Side-chain edits at the interface between a nanobody and an acylphosphatase

A lysine on a helix of the acylphosphatase from Candidatus Beckwithbacteria bacterium marked the site studied here, which ran from that helix onto the neighbouring strands. The binder was a 116-residue nanobody. All structures and binding outcomes were computed, and none was measured.

The target sequence was: MKKHLNITITGRVQGVGFRFFVKSLATKFNLSGFVKNQINGSVYLEIEGDTPNIEEFLVKIKQGPRNAKVQDFKIEEVKIKNFASFEILR

The starting nanobody was: EVQLVESGGGLVQAGGSLRLSCAASGSLSGIILMGWYRQAPGKQRVVVASISSGGYTGYSNSVKGRFTISRDNAKNTVYLQMNSLKPEDTAVYYCWLQLLDSSEYWGQGTQVTVSS

Backbone model:
Amino acid sequence: MKKHLNITITGRVQGVGFRFFVKSLATKFNLSGFVKNQINGSVYLEIEGDTPNIEEFLVKIKQGPRNAKVQDFKIEEVKIKNFASFEILR
Amino acid sequence: EVQLVESGGGLVQAGGSLRLSCAASGSLSGIILMGWYRQAPGKQRVVVASISSGGYTGYSNSVKGRFTISRDNAKNTVYLQMNSLKPEDTAVYYCWLQLLDSSEYWGQGTQVTVSS
Repeated sequence: MKKHLNITITGRVQGVGFRFFVKSLATKFNLSGFVKNQINGSVYLEIEGDTPNIEEFLVKIKQGPRNAKVQDFKIEEVKIKNFASFEILR
Repeated sequence: EVQLVESGGGLVQAGGSLRLSCAASGSLSGIILMGWYRQAPGKQRVVVASISSGGYTGYSNSVKGRFTISRDNAKNTVYLQMNSLKPEDTAVYYCWLQLLDSSEYWGQGTQVTVSS
């Protein structure tokens, strides 16, 4: 079953390669959507794909890349938007 | 409406093992992630291990290869097997779960102390 999740990540998550880490994993797990840095220092992403791929993505993203420190992880399921690809946004 | 009860903490010598348990009860539909955080004295709470509802696992680099997270779906219980414990593993360990509606729940914490 396909899901769409909105995810906000706080902690030491900007300037540590986090968006590239997210795009790499999303591509690996055939997920579409986007990721961006937010002005308040958090990282925001939306992902769509099959539930098993999302679950594997989530446990990897929860850890973060080597220099990141993930503190908070907010997840909300919303309606499918049918993204065509996964993009890093400014 | 969700309650998490942790057990299994304690004092152990370096190199030893402990197994933490976290039993979940209440309104449990919609769980996507469960896991363990820890908080050492004077530090921020950080993720240790997580497990998805479908059984996928993730670990912080500091515990990878030493800790194993597992889940018993019939009992709504998550476990953390901690082997080869080091003094730097000393912390309060918190069970945690996340639902798909932005809700998250935390246990009360269980102290793990590793003496050298």

Numbering ran sequentially along each chain, without an antibody scheme. In the starting model, the lysine, target K62, met binder Y37, V47 and W96. CDR2 lay along the helix around target E55, CDR1 rested on target L58 and F73, and CDR3 followed the strand bearing target I75. Each round edited the best design so far, called the reference.

Round 1 introduced L33K in CDR1, and the modelled variant appeared to be a much weaker binder. The leucine had rested against target L58 and F73, whereas the lysine variant could not be placed with confidence. Burying a charge against this nonpolar patch was probably costly.

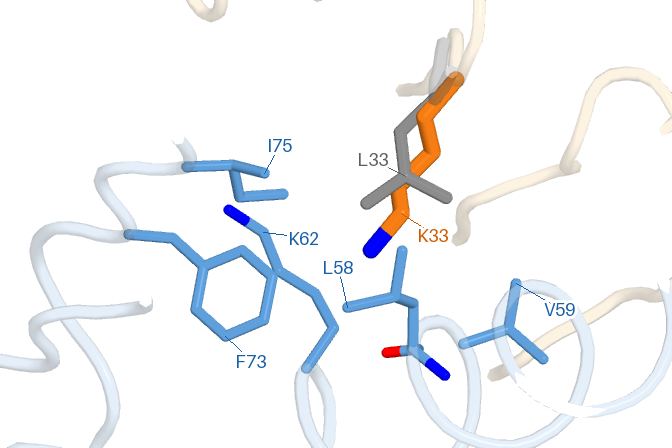
L33K overlaid on the reference pose near target L58 and F73, with the old side chain gray, the new one orange and target residues blue. In every panel, a dashed line is a polar contact in that particular model; the text counts only contacts that most of the models share.

With G58S in round 2, predicted binding weakened sharply. This CDR2 glycine had only grazed target V59, and the variant had no reliable pose. So light a contact did not explain the loss, although the position may have needed glycine's small size or backbone freedom.

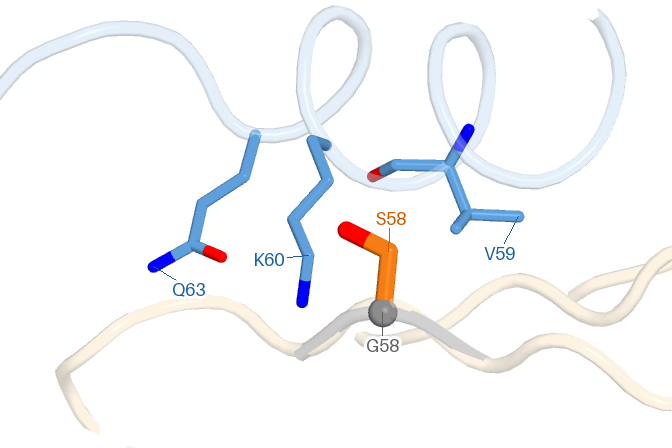
G58S overlaid on the reference pose, with target V59, K60 and Q63.

For S102Y in round 3, the prediction was far poorer binding. The CDR3 serine had formed a backbone-to-backbone hydrogen bond with target I75, and with tyrosine the placement became uncertain. Such a bond needs no particular side chain, but a bulky ring may have disturbed the loop presenting it.

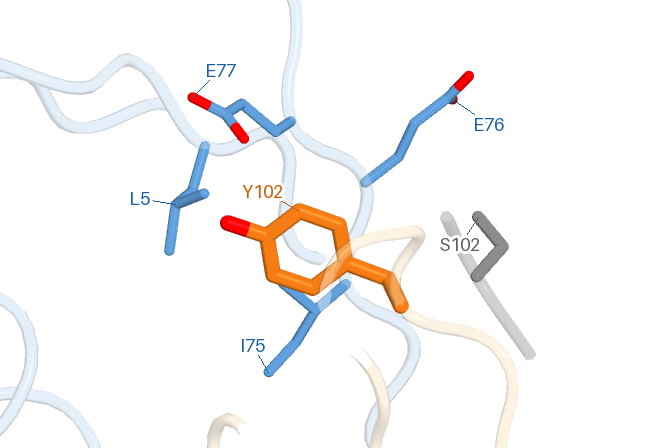
S102Y overlaid on the reference pose, with target L5, I75 and E77.

In round 4, Q98Y greatly loosened the modelled grip on the target. The glutamine, also in CDR3, had lain against target I75, and no trustworthy complex emerged for tyrosine. A rigid ring perhaps could not fit where a flexible chain had.

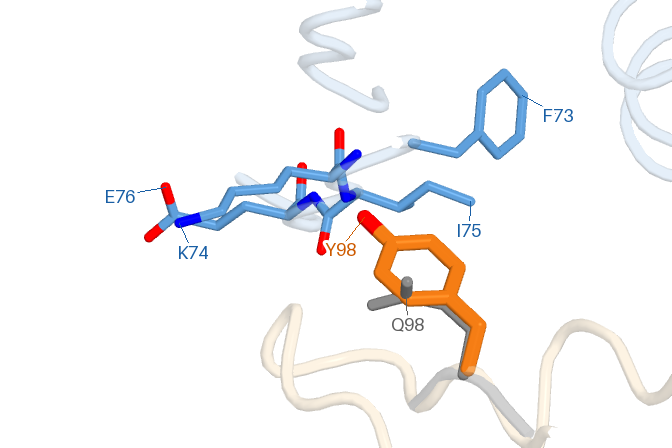
Q98Y overlaid on the reference pose, with target F73, K74 and I75.

Round 5 tested Q98D, and predicted binding moved steeply downward. Again no pose could be trusted. Aspartate would shorten the reach towards target I75 and put a charge beside it, so both substitutions suggested that glutamine's slim, neutral chain suited the position.

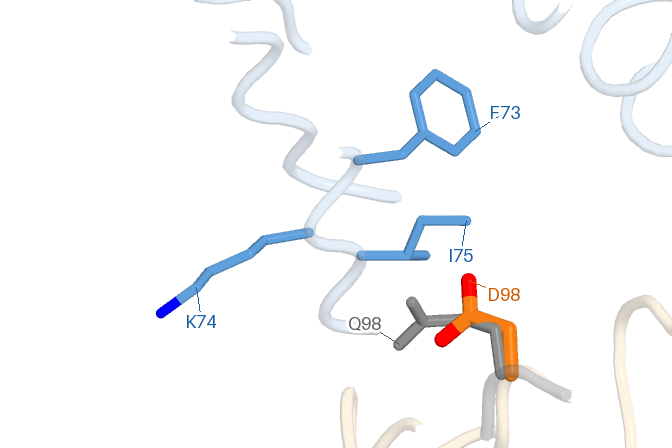
Q98D overlaid on the reference pose, with target F73, K74 and I75.

S102I, in round 6, brought a loss of predicted affinity. The backbone bond to target I75 disappeared, and isoleucine made no lasting contact. Binder I32 moved from target E55 and L58 to I75, and binder Q44 lost its hydrogen bond to target Q71. New packing by binder V47 on target Q63 and binder E104 on target D72 apparently did not compensate.

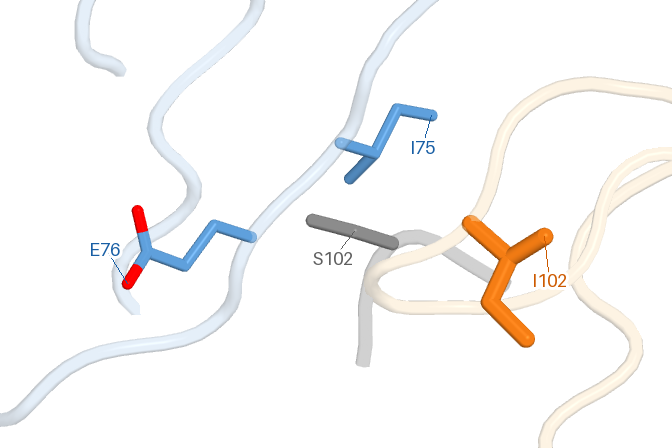
S102I with target I75 and E76.

The G54K variant of round 7 was modelled as a far weaker binder. The CDR2 glycine had hydrogen-bonded to target E55 through its backbone, and the variant lacked a dependable pose. Although lysine complements glutamate in charge, it may have distorted the turn that supplied this bond.

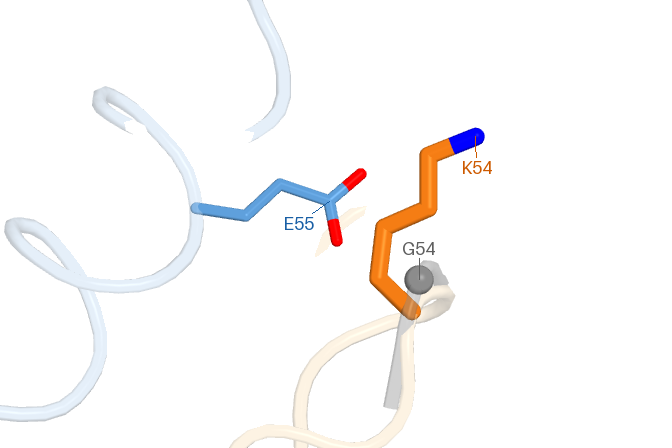
G54K with target E55.

With Y56I in round 8, computed binding weakened. The CDR2 tyrosine had covered target P52, E55, E56 and V59, and isoleucine kept all but the proline. Aromatic rings pack well on proline, and the shorter side chain probably could not reach it.

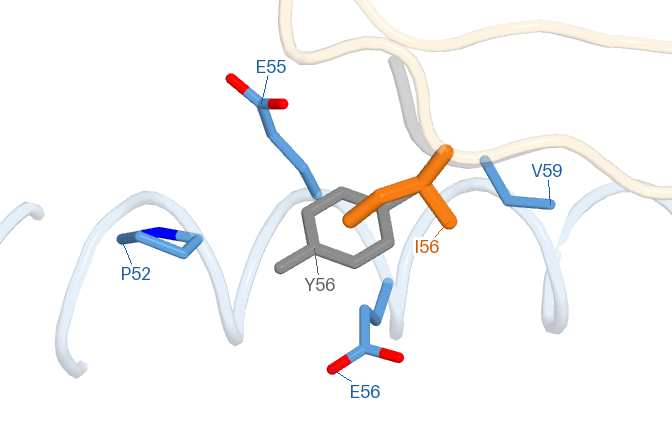
Y56I with target P52, E55, E56 and V59.

The forecast for S102M in round 9 was poorer binding. Methionine packed against target L5 and I75, but the backbone bond to I75 was lost and the nanobody shifted. Binder Y56 reached target K60, and the backbone of binder S53 bonded to target E55. However, binder I32, L33 and Y37 lost their respective contacts with target L58 and F73 and the hydrogen bond to K62, which seemed to outweigh those gains.

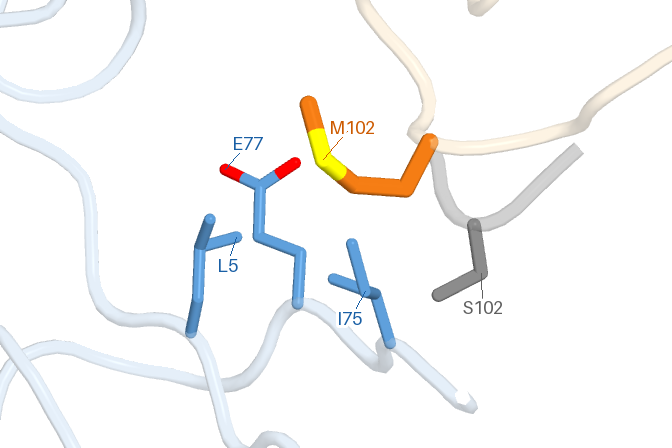
S102M with target L5, I75 and E77, the earlier binder being overlaid on the new pose.

In round 10, Y56E loosened the predicted grip severely. The ring that had covered the helix was gone, and the variant could not be positioned reliably. Beyond the lost packing, a carboxylate beside target E55 and E56 was likely repelled, consistent with a worse result than for isoleucine.

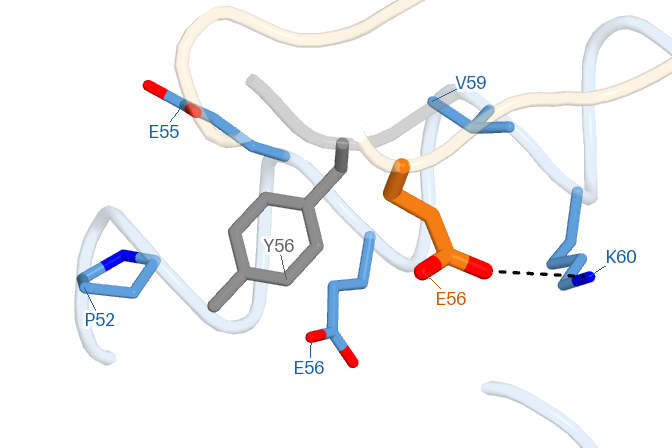
Y56E with target P52, E55, E56 and V59.

Round 11 tried Y59R in CDR2, and predicted binding moved in neither direction appreciably. A backbone hydrogen bond to target Q63 gave way to a glancing contact, and binder Q44 lost its bond to target Q71. Neither bond appeared essential, and the starting design remained the reference.

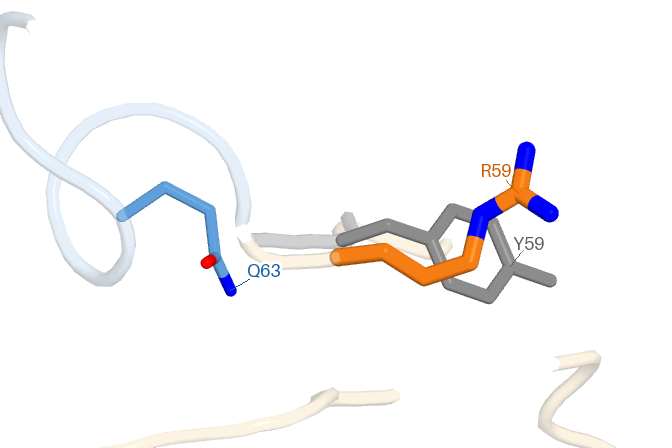
Y59R with target Q63.

L99R, in round 12, gave a gain in predicted affinity and was carried forward. Both old and new CDR3 residues only brushed target I75, and binder S53 lost a hydrogen bond to target E55, so the contacts did not explain the gain. Arginine might have suited an exposed position or been drawn from afar to the acidic site.

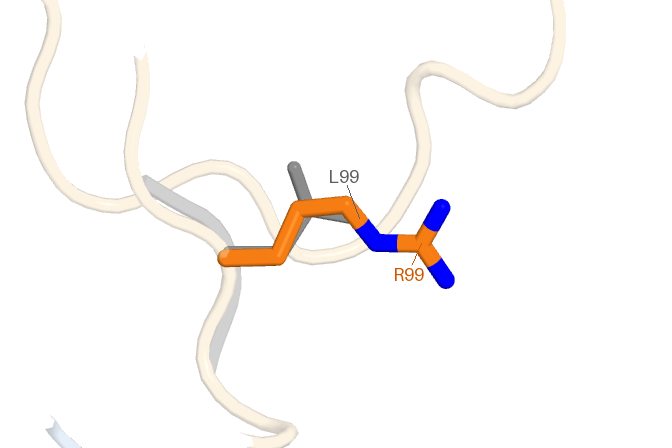
L99R, with no target residue close enough to be drawn.

In round 13, the E104S variant was modelled as a stronger binder than the L99R reference. The CDR3 glutamate had sat close to the like charge of target D72, which serine touched only lightly. Relief of repulsion was the likely benefit, and the edit was kept.

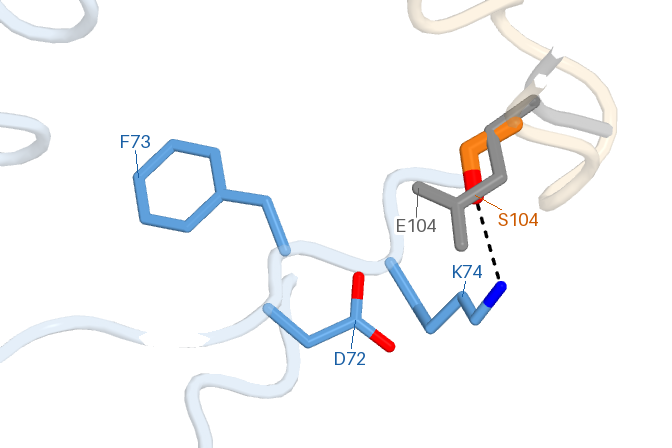
E104S with target D72, F73 and K74.

With W96Y in round 14, predicted binding improved, and this CDR3 edit joined L99R/E104S in the reference. Tyrosine packed on target K62 as tryptophan had. Binder Y37 gained a hydrogen bond to the backbone of target V70, binder Q98 reached target F73, and binder D101 paired backbones with target I75. Binder I32 left target E55, and binder L100 lost its backbone pairing with target E77. The smaller ring may have let neighbouring residues settle against the target.

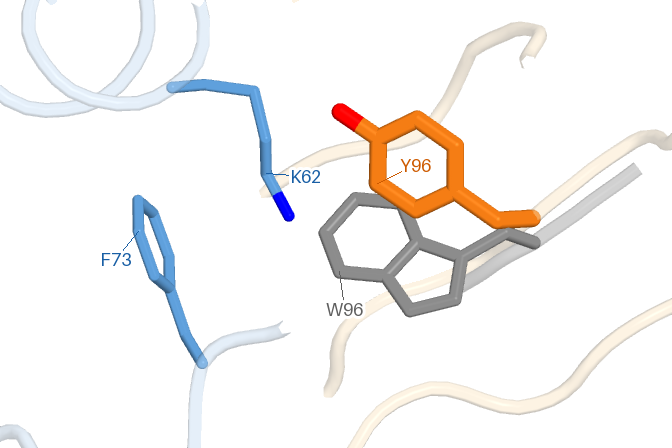
W96Y with target K62 and F73.

For S52V in round 15, the prediction was much poorer binding. The CDR2 serine had both packed against and hydrogen-bonded to target E55, while the valine variant yielded no credible pose. Valine has no hydroxyl to offer a carboxylate, and its branching may also have crowded the loop.

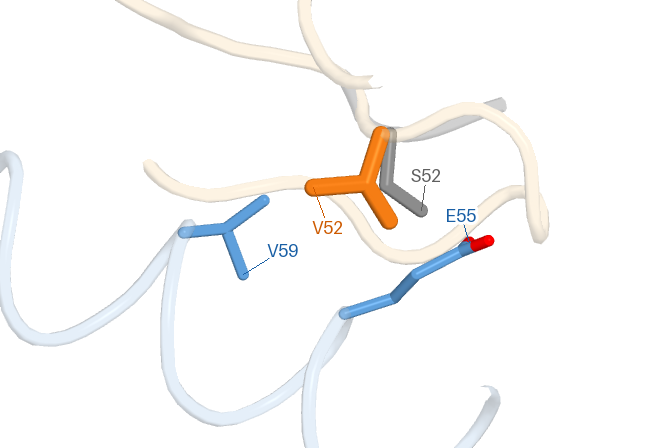
S52V overlaid on the reference pose, with target E55 and V59.

Round 16 applied S102M to the updated reference, and the modelled grip loosened greatly. The backbone bond to target I75 was again lost, this time with no persistent methionine contact. Binder L100 left target L5, binder D101 lost a bond to the backbone of target E77, and binder I32 moved from target L58 to I75, although binder S53 regained its bond to target E55. Every replacement tried at this position was larger and less polar than serine, and either property might have unsettled the loop.

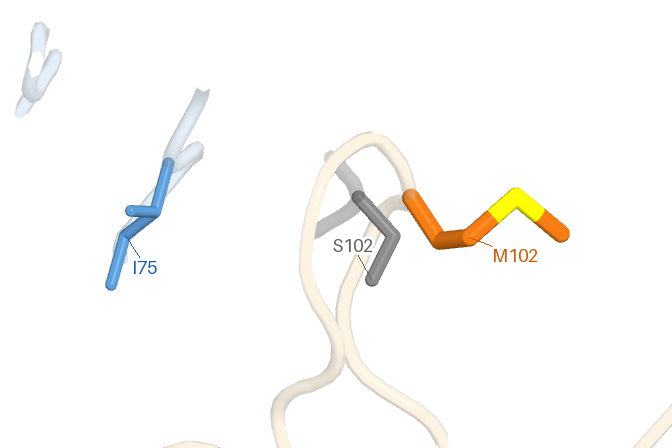
S102M with target I75.

In round 17, S50D sent predicted binding downward and was not kept. The CDR2 serine had skimmed target V59, K62 and Q63. Aspartate packed against V59 and K62, but binder Y37 lost its hydrogen bonds to K62 and the backbone of target Q71, and binder Q98 left target F73. The acid may have competed for the lysine and disturbed its existing partners.

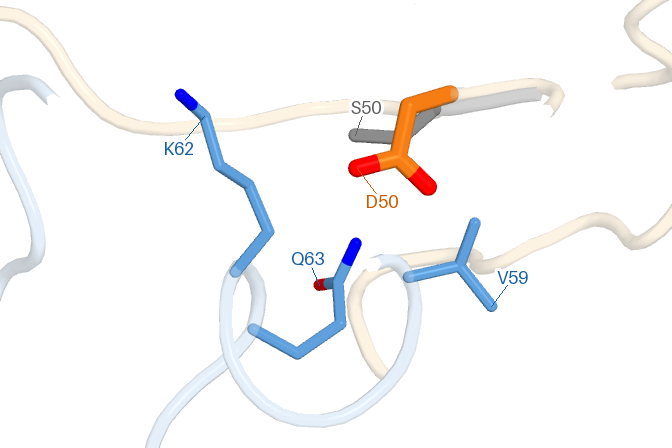
S50D with target V59, K62 and Q63.

The best design overall was L99R/E104S/W96Y, predicted to bind far better than the start and with a confidently modelled interface. In that model, binder S104 also hydrogen-bonded to target D72.

Its sequence was: EVQLVESGGGLVQAGGSLRLSCAASGSLSGIILMGWYRQAPGKQRVVVASISSGGYTGYSNSVKGRFTISRDNAKNTVYLQMNSLKPEDTAVYYCYLQRLDSSSYWGQGTQVTVSS

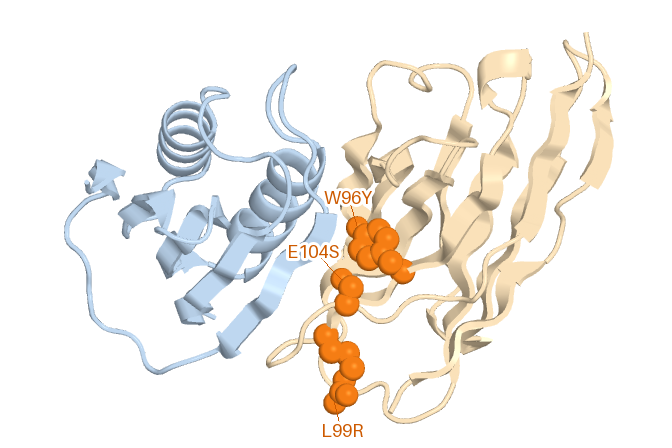
The final complex, with the target pale blue, the binder pale orange and the side chains changed by L99R/E104S/W96Y as orange spheres.

Taken together, the predictions favored a binder that held both the helix and the adjacent strand. On the helix, they favored binder S52 and G54 hydrogen-bonding to target E55, the ring of binder Y56 over target P52, and glycine at binder position 58. Target K62 was best served by binder Y37 and Y96, and the nonpolar patch of target L58 and F73 by binder L33. Along the strand, they favored neutral Q98 against target F73 and I75, a small S102 preserving the backbone bond to I75, and uncharged S104 facing target D72. Arginine was preferred to leucine at binder position 99 for uncertain reasons, while position 59 tolerated it. The predictions argued against charge on the nonpolar patch, acids beside the target's acids, and added bulk at binder positions 54, 58, 98 and 102. Even complementary charges, at binder positions 50 and 54, were disfavored where hydrogen bonds were already in place nearby.